User: The target is glutamyl-tRNA synthetase, or one domain of it: MSHSEHLDCALLAIDNANREDPNREQVGGDLLPREYAYSLHMTRWLFALDPAPSERMQIACRAQHVERWTMPRKDYPEGRKGYYEWRQACGRMHGRRAAEIMAACGYPQGECDRVETILTKRELRKDADTQLLEDVACMVFLERYFADFYEEKAEYDREKWLRIVRRTWGKMSPRGHEAALKLAEGMPAHLLALLQEALAEPEA

The starting design is a 74-residue minibinder: MNEFEGYSREELEKIAEKYKRLMLALTRFFYELLFYLLAVGGSKEQKDFAQRGYELIKSFFQKRYEEALEELKK

A model of the two together, with the target as the first chain:
């Protein structure tokens, strides 16, 4: 049985690990370690989408990118296949790391295994925890990273952008869709237009 | 002396659930406050103070939660 002291221990350990990130992200007036900032965005959206999240979901969201800077994308083959290999390897590392932290903080093995499974995305069953993690991650992407990613990938044509947006939208539940539509009210006009086009039913 | 001595099991379960919910609500509030302070350029001292206040209030709720659970074990 999990105890809230176990949760505090796990969240602190995750935060301490991510404070070591040498990369920085501007968040308002502060430069924060990048994956630490990511973990805070995930936490805020978790509580926005589920006001009473389980301890396992609080840990899973906090740890989703734990120590990601130790897994450089460049160590993997270029192209789509290499990207997916890198993403899979990251998921395995994040899951293993979270489970190790939880075990060290006194969580029973069943909870450690459950969080590892959620973060690794090894099970393809559609359950509420996995869906919530996906919704939260999509909201963080749309809110914090979409605009910069759009500018960084100037070589992508509009069809590729439509596929990316439609794929992101397709990962989310109705709860996620509702939140994303509210978020879209404040998007830059060109990104809002892209989203609107992606969601429009194309002519047959 | 446990403040909840003499409560029925049903009352104790409701009290424990109440404080669990209060801790969750406090956590949600804290992250909204933290991101507000980040957005308006709040000082490091303001953000640290918010963090410490959150931890203090959470520990108080945690203690009440634990007291209810301990009484349930009797």
């Amino acid at each position: 049985m999990s105890h809230s002291e176990h949760l505090d221990c796990a969240l602190l350990a995750i935060d301490n690990a991510n404070r070591e990130d040498p990369n920085r992200e501007q968040v308002g007036g502060d430069l924060l370690p990048r994956e630490y900032a990511y973990s805070l965005h995930m936490t805020r959206w978790l509580f926005a989408l589920d006001p009473a999240p389980s301890e396992r979901m609080q840990i899973a969201c906090r740890a989703q990118h734990v120590e990601r800077w130790t897994m450089p994308r460049k160590d993997y083959p270029e192209g789509r296949k290499g990207y997916y290999e890198w993403r899979q390897a990251c998921g395995r590392m994040h899951g293993r790391r979270a489970a190790e932290i939880m075990a060290a903080c006194g969580y029973p093995q069943g909870e450690c295994d459950r969080v590892e499974t959620i973060l690794t995305k090894r099970e393809l069953r559609k359950d509420a925890d996995t869906q919530l993690l996906e919704d939260v991650a999509c909201m963080v992407f749309l809110e914090r990273y979409f605009a910069d990613f759009y500018e960084e990938k100037a070589e992508y044509d509009r069809e590729k952008w439509l596929r990316i947006v439609r794929r992101t939208w397709g990962k989310m539940s109705p709860r996620g869709h509702e939140a994303a539509l509210k978020l879209a009210e404040g998007m830059p006009a060109h990104l809002l237009a892209l989203l609107q086009e992606a969601l429009a039913e194309p002519e047959a | 002396m446990n403040e909840f001595e003499g409560y029925s099991r049903e009352e104790l379960e409701k009290i424990a659930e109440k404080y669990k919910r209060l801790m969750l609500a406090l956590t949600r509030f804290f992250y909204e406050l933290l991101f507000y302070l980040l957005a308006v350029g709040g000082s490091k001292e303001q953000k640290d103070f918010a963090q410490r206040g959150y931890e203090l209030i959470k520990s108080f709720f945690q203690k009440r939660y634990e007291e209810a659970l301990e009484e349930l074990k009797k």

Where does it sit?

Expert: Its two helices cover the target's N-terminal region, the stretch from Val27 to Leu32, and the surface from Leu40 to Arg62. All structures and binding effects here are computational predictions, with no experimental measurements behind them.

User: The first mutant has p.Arg21Glu and p.Glu32Arg in the first helix. Arg21 has no steady contact, and Glu32 grazes the target's Arg44. Does it at least match the start?

Expert: No, it is predicted to fall short. Neither new residue holds a contact, although binder Arg28 gains the target's Pro51. Arg32 may be repelled by Arg44.

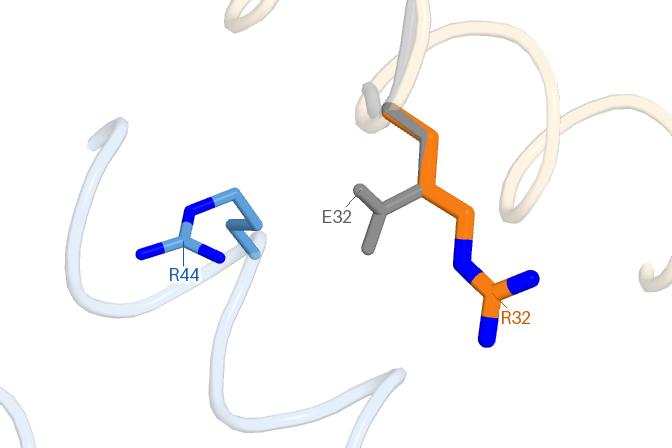
Substitution p.Glu32Arg near target Arg44, with the old side chain gray, the new orange and target residues blue. These views use one predicted model apiece and draw its polar contacts as dashes; some don't hold up in repeat predictions, and the text doesn't count them.

User: Binder Leu24 rests on the target's Phe47 and Ala52. In the second helix, Glu66 lies near target Glu5, and Lys73 has no steady partner. Do p.Leu24Asn, p.Glu66Asp and p.Lys73Glu together favour binding?

Expert: They strongly favour predicted binding, making this the current lead. Asn24 keeps Phe47, Glu73 has no steady contact, and Asp66 hydrogen-bonds to the target's Ser2 and Ser4. Trading charge repulsion for hydrogen bonds plausibly helps, but no substitution is isolated.

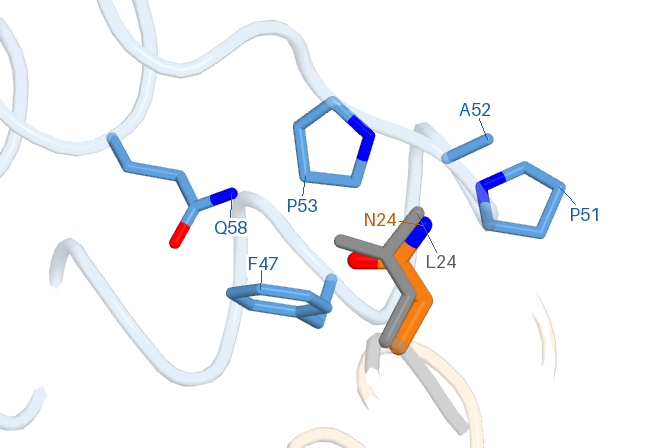
Substitution p.Leu24Asn beside target Phe47 and Ala52.

User: Binder Leu38 meets the target's Val27 and Asp30, with a backbone hydrogen bond to Gly29; Leu69 brushes target His3. Is binding up, down or flat with p.Leu38Phe and p.Leu69Met?

Expert: Up, in the prediction, so both join the current lead. Phe38 keeps those contacts and adds the target's Leu32 and Leu40, while Met69 has no steady partner. The larger ring probably fills this hydrophobic patch better, though the two changes come together.

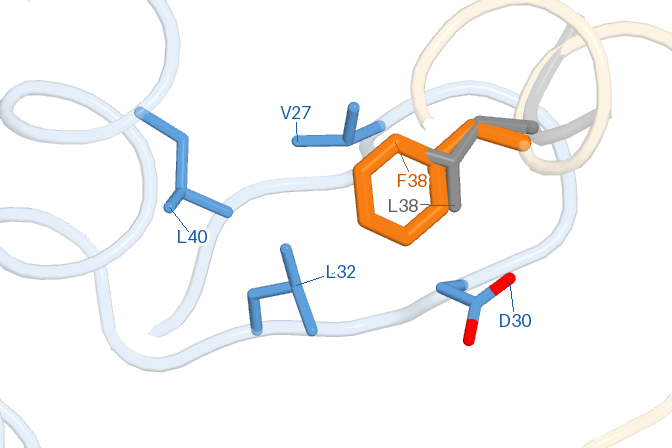
Substitution p.Leu38Phe among target Val27, Asp30, Leu32 and Leu40.

User: In this lead, Asn24 touches the target's Phe47 and Ala52, and Gln62 hydrogen-bonds to target Ser4. How do p.Asn24Glu and p.Gln62Lys rate?

Expert: Most likely harmful to predicted binding. Glu24 loses Phe47, and Lys62 gives up the hydrogen bond but forms a salt bridge with target Asp8. Either substitution could be responsible.

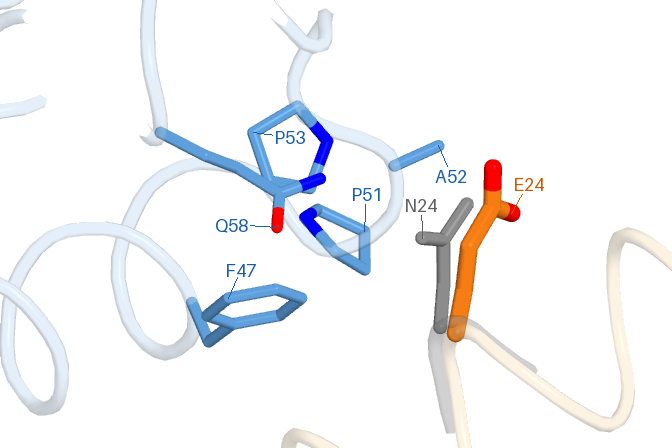
Substitution p.Asn24Glu near target Phe47 and Ala52.

User: Binder Lys47, in the second helix, forms a salt bridge with target Asp30. Is p.Lys47Phe an improvement or a regression?

Expert: A large predicted regression, with no reliable placement on the target. An uncharged ring cannot replace the salt bridge, which suggests that this pairing anchors the binder.

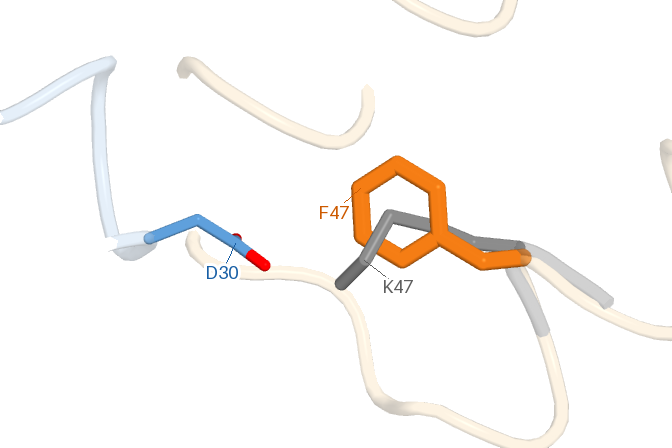
Substitution p.Lys47Phe near target Asp30, overlaid on the earlier design's pose.

User: Another mutant combines p.Thr27Val, p.Phe38Leu and p.Lys47Phe. Binder Thr27 touches target Phe47, Phe38 fills the hydrophobic patch, and Lys47 pairs with Asp30. Does it reach the current lead's level?

Expert: No, it is predicted to fall far short, and its position is uncertain. Since p.Lys47Phe does that alone, we learn little about the other two.

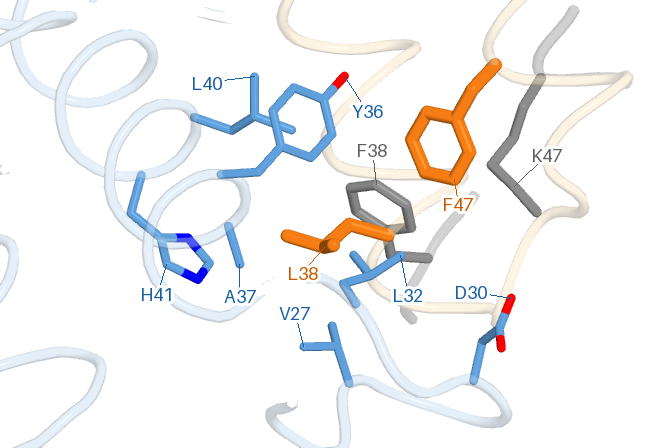
Substitutions p.Phe38Leu and p.Lys47Phe near target Val27, Asp30, Leu32 and Leu40.

User: Binder Glu32 now forms a salt bridge with target Arg44. Does p.Glu32Trp favour binding or disfavour it?

Expert: The model disfavours it. Trp32 finds no steady contact, and binder Asn24 loses target Phe47. Bulk apparently cannot stand in for the charge pair.

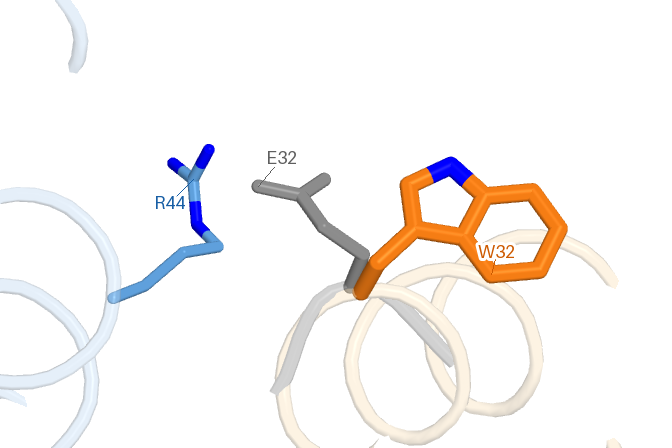
Substitution p.Glu32Trp beside target Arg44.

User: Binder Gln62 still lies against target Ser4 and hydrogen-bonds to it. Up, down or flat for p.Gln62Ala?

Expert: Predicted binding goes up, and this becomes the current lead. Ala62 hardly reaches Ser4, but binder Asp66 gains hydrogen bonding there, including to the backbone, and Met69 meets target His3. A smaller side chain may let the helix settle against the target's N-terminus.

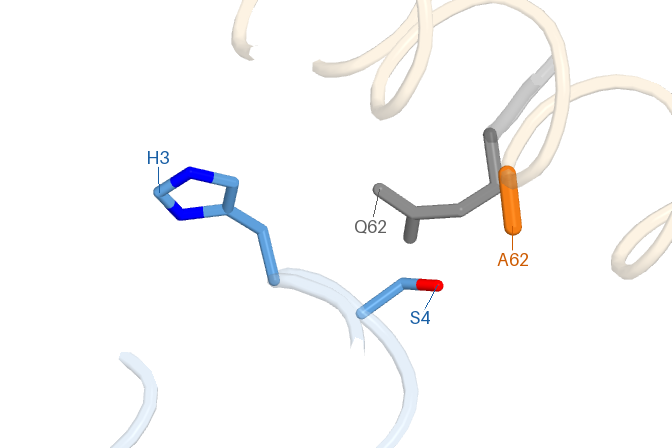
Substitution p.Gln62Ala beside target His3 and Ser4.

User: How would you rate p.Asn24Asp, where the binder contacts the target's Phe47 and Ala52?

Expert: Most likely neutral, by the prediction, so Asn24 stays. The similarly sized Asp24 keeps both contacts. Negative charge seems tolerated here, so charge at this position probably does not explain the earlier Glu24 mutant.

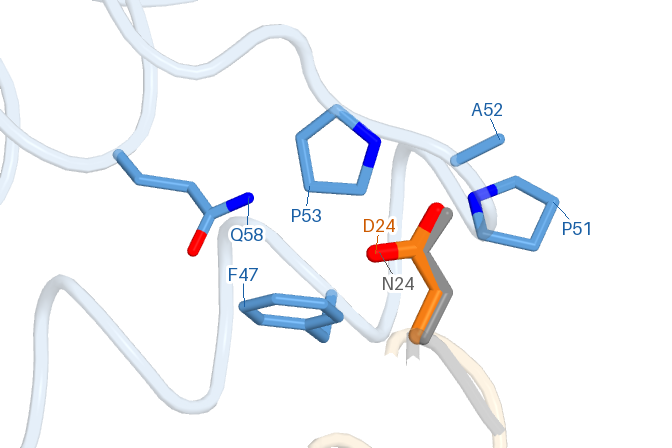
Substitution p.Asn24Asp beside target Phe47 and Ala52.

User: Binder Ala62 skims target Ser4, Tyr65 skims His3, and Glu73 now hydrogen-bonds to His3. Are p.Ala62Met, p.Tyr65Glu and p.Glu73Tyr an improvement or a regression?

Expert: Together, a large predicted regression, with no dependable bound arrangement. Renewed bulk at 62 or loss of Glu73's hydrogen bond could contribute, but the three effects cannot be separated.

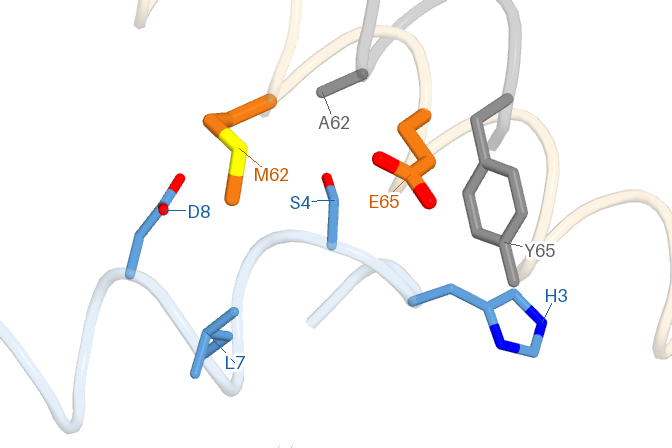
Substitutions p.Ala62Met and p.Tyr65Glu near target His3, Ser4, Leu7 and Asp8, overlaid on the earlier design's pose.

User: Binder Arg28 leans on target Phe47. Is p.Arg28Val at least as good as the current lead?

Expert: No, it falls short in the prediction. Val28 keeps Phe47 and adds target Pro51, so the contacts do not explain the decline.

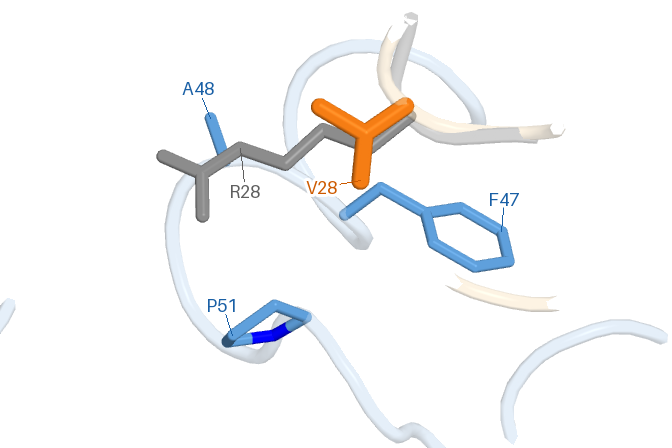
Substitution p.Arg28Val near target Phe47, Ala48 and Pro51.

User: Binder Tyr31 lies over the target's Thr43 and Arg44 and hydrogen-bonds to Arg62, while Glu32 pairs with Arg44. Do p.Tyr31Ser and p.Glu32Gln favour binding?

Expert: They strongly disfavour predicted binding, and no trustworthy pose emerges. Serine lacks the ring's surface and reach, and glutamine lacks the charge, so both plausibly cost something.

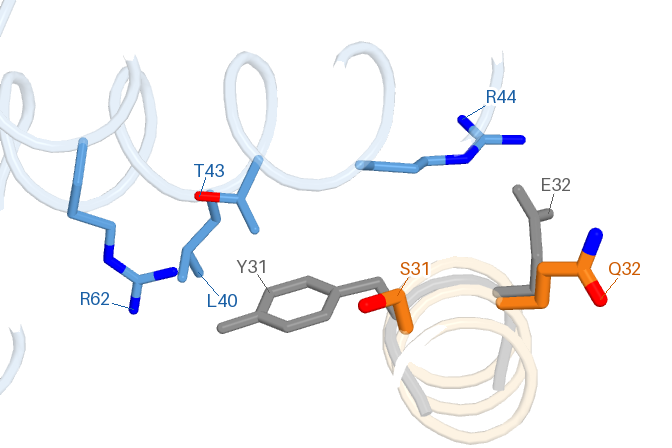
Substitutions p.Tyr31Ser and p.Glu32Gln near target Thr43, Arg44 and Arg62, overlaid on the earlier design's pose.

User: Up, down or flat for p.Glu32Asp with p.Phe38Ile, changing the Arg44 partner and the ring in the hydrophobic patch?

Expert: Down, as modelled. Asp32 only grazes target Arg44, and Ile38 retains just Val27, losing even the backbone bond to Gly29. Both may be too short for their sites.

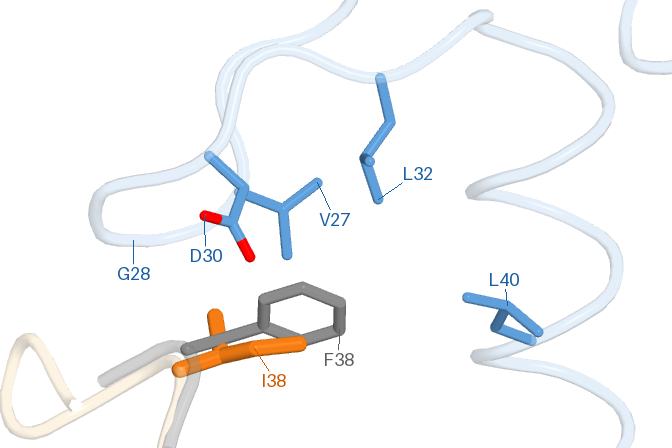
Substitution p.Phe38Ile among target Val27, Asp30, Leu32 and Leu40.

User: Binder Arg28 touches target Phe47, and Asp66 hydrogen-bonds to Ser2 and Ser4, including the latter's backbone. How do p.Arg28Met and p.Asp66Ser rate?

Expert: Most likely harmful, according to the model. Met28 adds target Pro51, as valine did. Ser66 still bonds to both serines but loses the backbone bond and close packing. Either change may account for the drop.

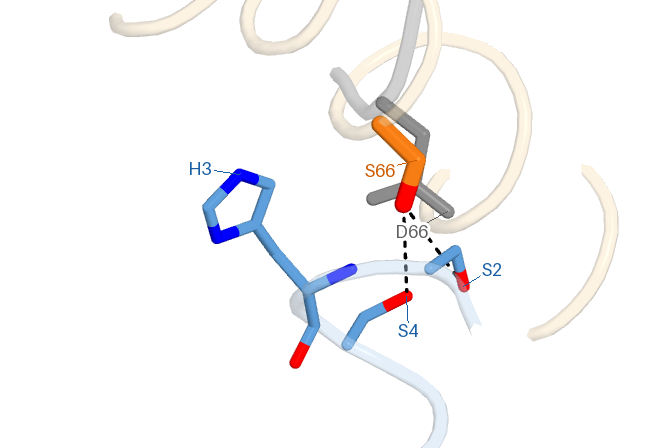
Substitution p.Asp66Ser beside target Ser2, His3 and Ser4.

User: Binder Thr27 meets target Phe47, Phe35 sits among Val27, Leu40, His41 and Arg44, and Asp66 holds the serines. Improvement or regression for p.Thr27Val, p.Phe35Asn and p.Asp66Glu?

Expert: A large predicted regression, leaving the binder without a credible placement. Small, polar asparagine probably cannot cover Phe35's site, and Glu66 may restore the repulsion with target Glu5, but neither is isolated.

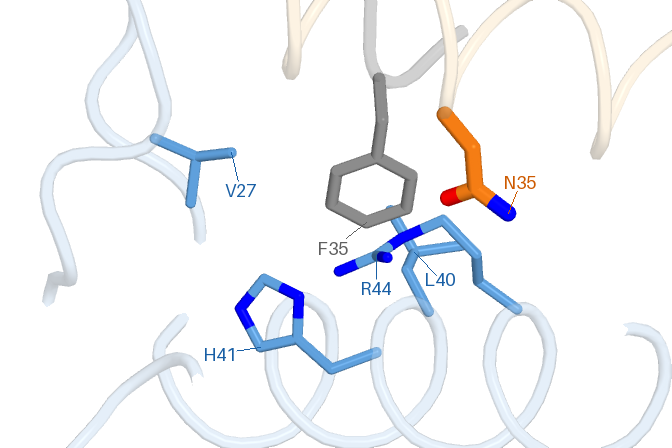
Substitution p.Phe35Asn among target Val27, Leu40, His41 and Arg44.

User: Binder Phe38 contacts the target's Val27, Asp30, Leu32 and Leu40, and its backbone bonds to Gly29. Does p.Phe38Thr match the current lead?

Expert: No, it is predicted to fall far short. Thr38 reaches only Val27 and Gly28, and the backbone bond disappears. It presumably leaves the patch unfilled.

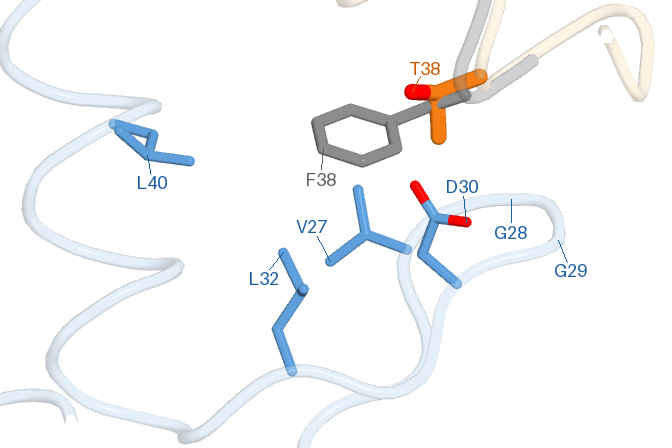
Substitution p.Phe38Thr near target Val27, Gly28, Gly29, Leu32 and Leu40.

User: Which design is best overall?

Expert: The one carrying p.Leu24Asn, p.Leu38Phe, p.Gln62Ala, p.Glu66Asp, p.Leu69Met and p.Lys73Glu. It has a confidently modelled interface and is predicted to bind far better than the start.

Its sequence is: MNEFEGYSREELEKIAEKYKRLMNALTRFFYELLFYLFAVGGSKEQKDFAQRGYELIKSFFAKRYDEAMEELEK

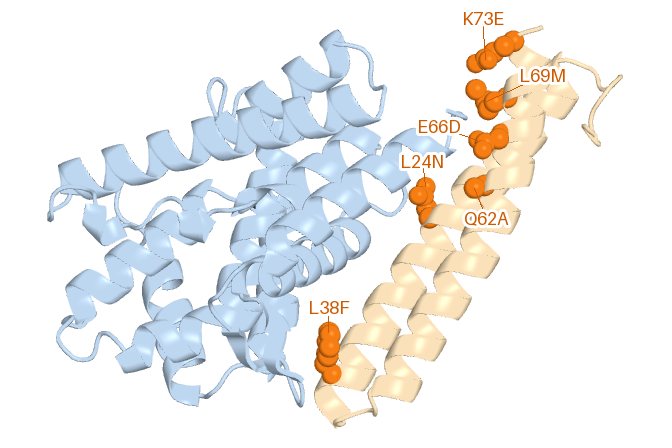
The final complex, with the target pale blue, the binder pale orange and side chains that differ from the start as orange spheres.

User: What does this target want from a binder?

Expert: The predictions favour phenylalanine at binder position 38, reaching the target's Val27, Leu32 and Leu40, with Lys47 opposite Asp30 and Glu32 opposite Arg44. They also support keeping the rings of Tyr31 and Phe35 against the target helix bearing Arg44, though neither is changed alone.

At the target's N-terminus, they favour a small residue at 62 and aspartate at 66 for Ser2 and Ser4, with Met69 and Glu73 meeting His3. Near target Phe47, Arg28 is preferred, and either asparagine or aspartate suits position 24. Binder Lys58 pairs with target Asp8, but its contribution is untested.

The changes to avoid, on these predictions, are shrinking Phe38, swapping either Glu32 or Lys47 for an aromatic residue, and replacing Arg28 with a hydrophobic one, even when that adds a contact.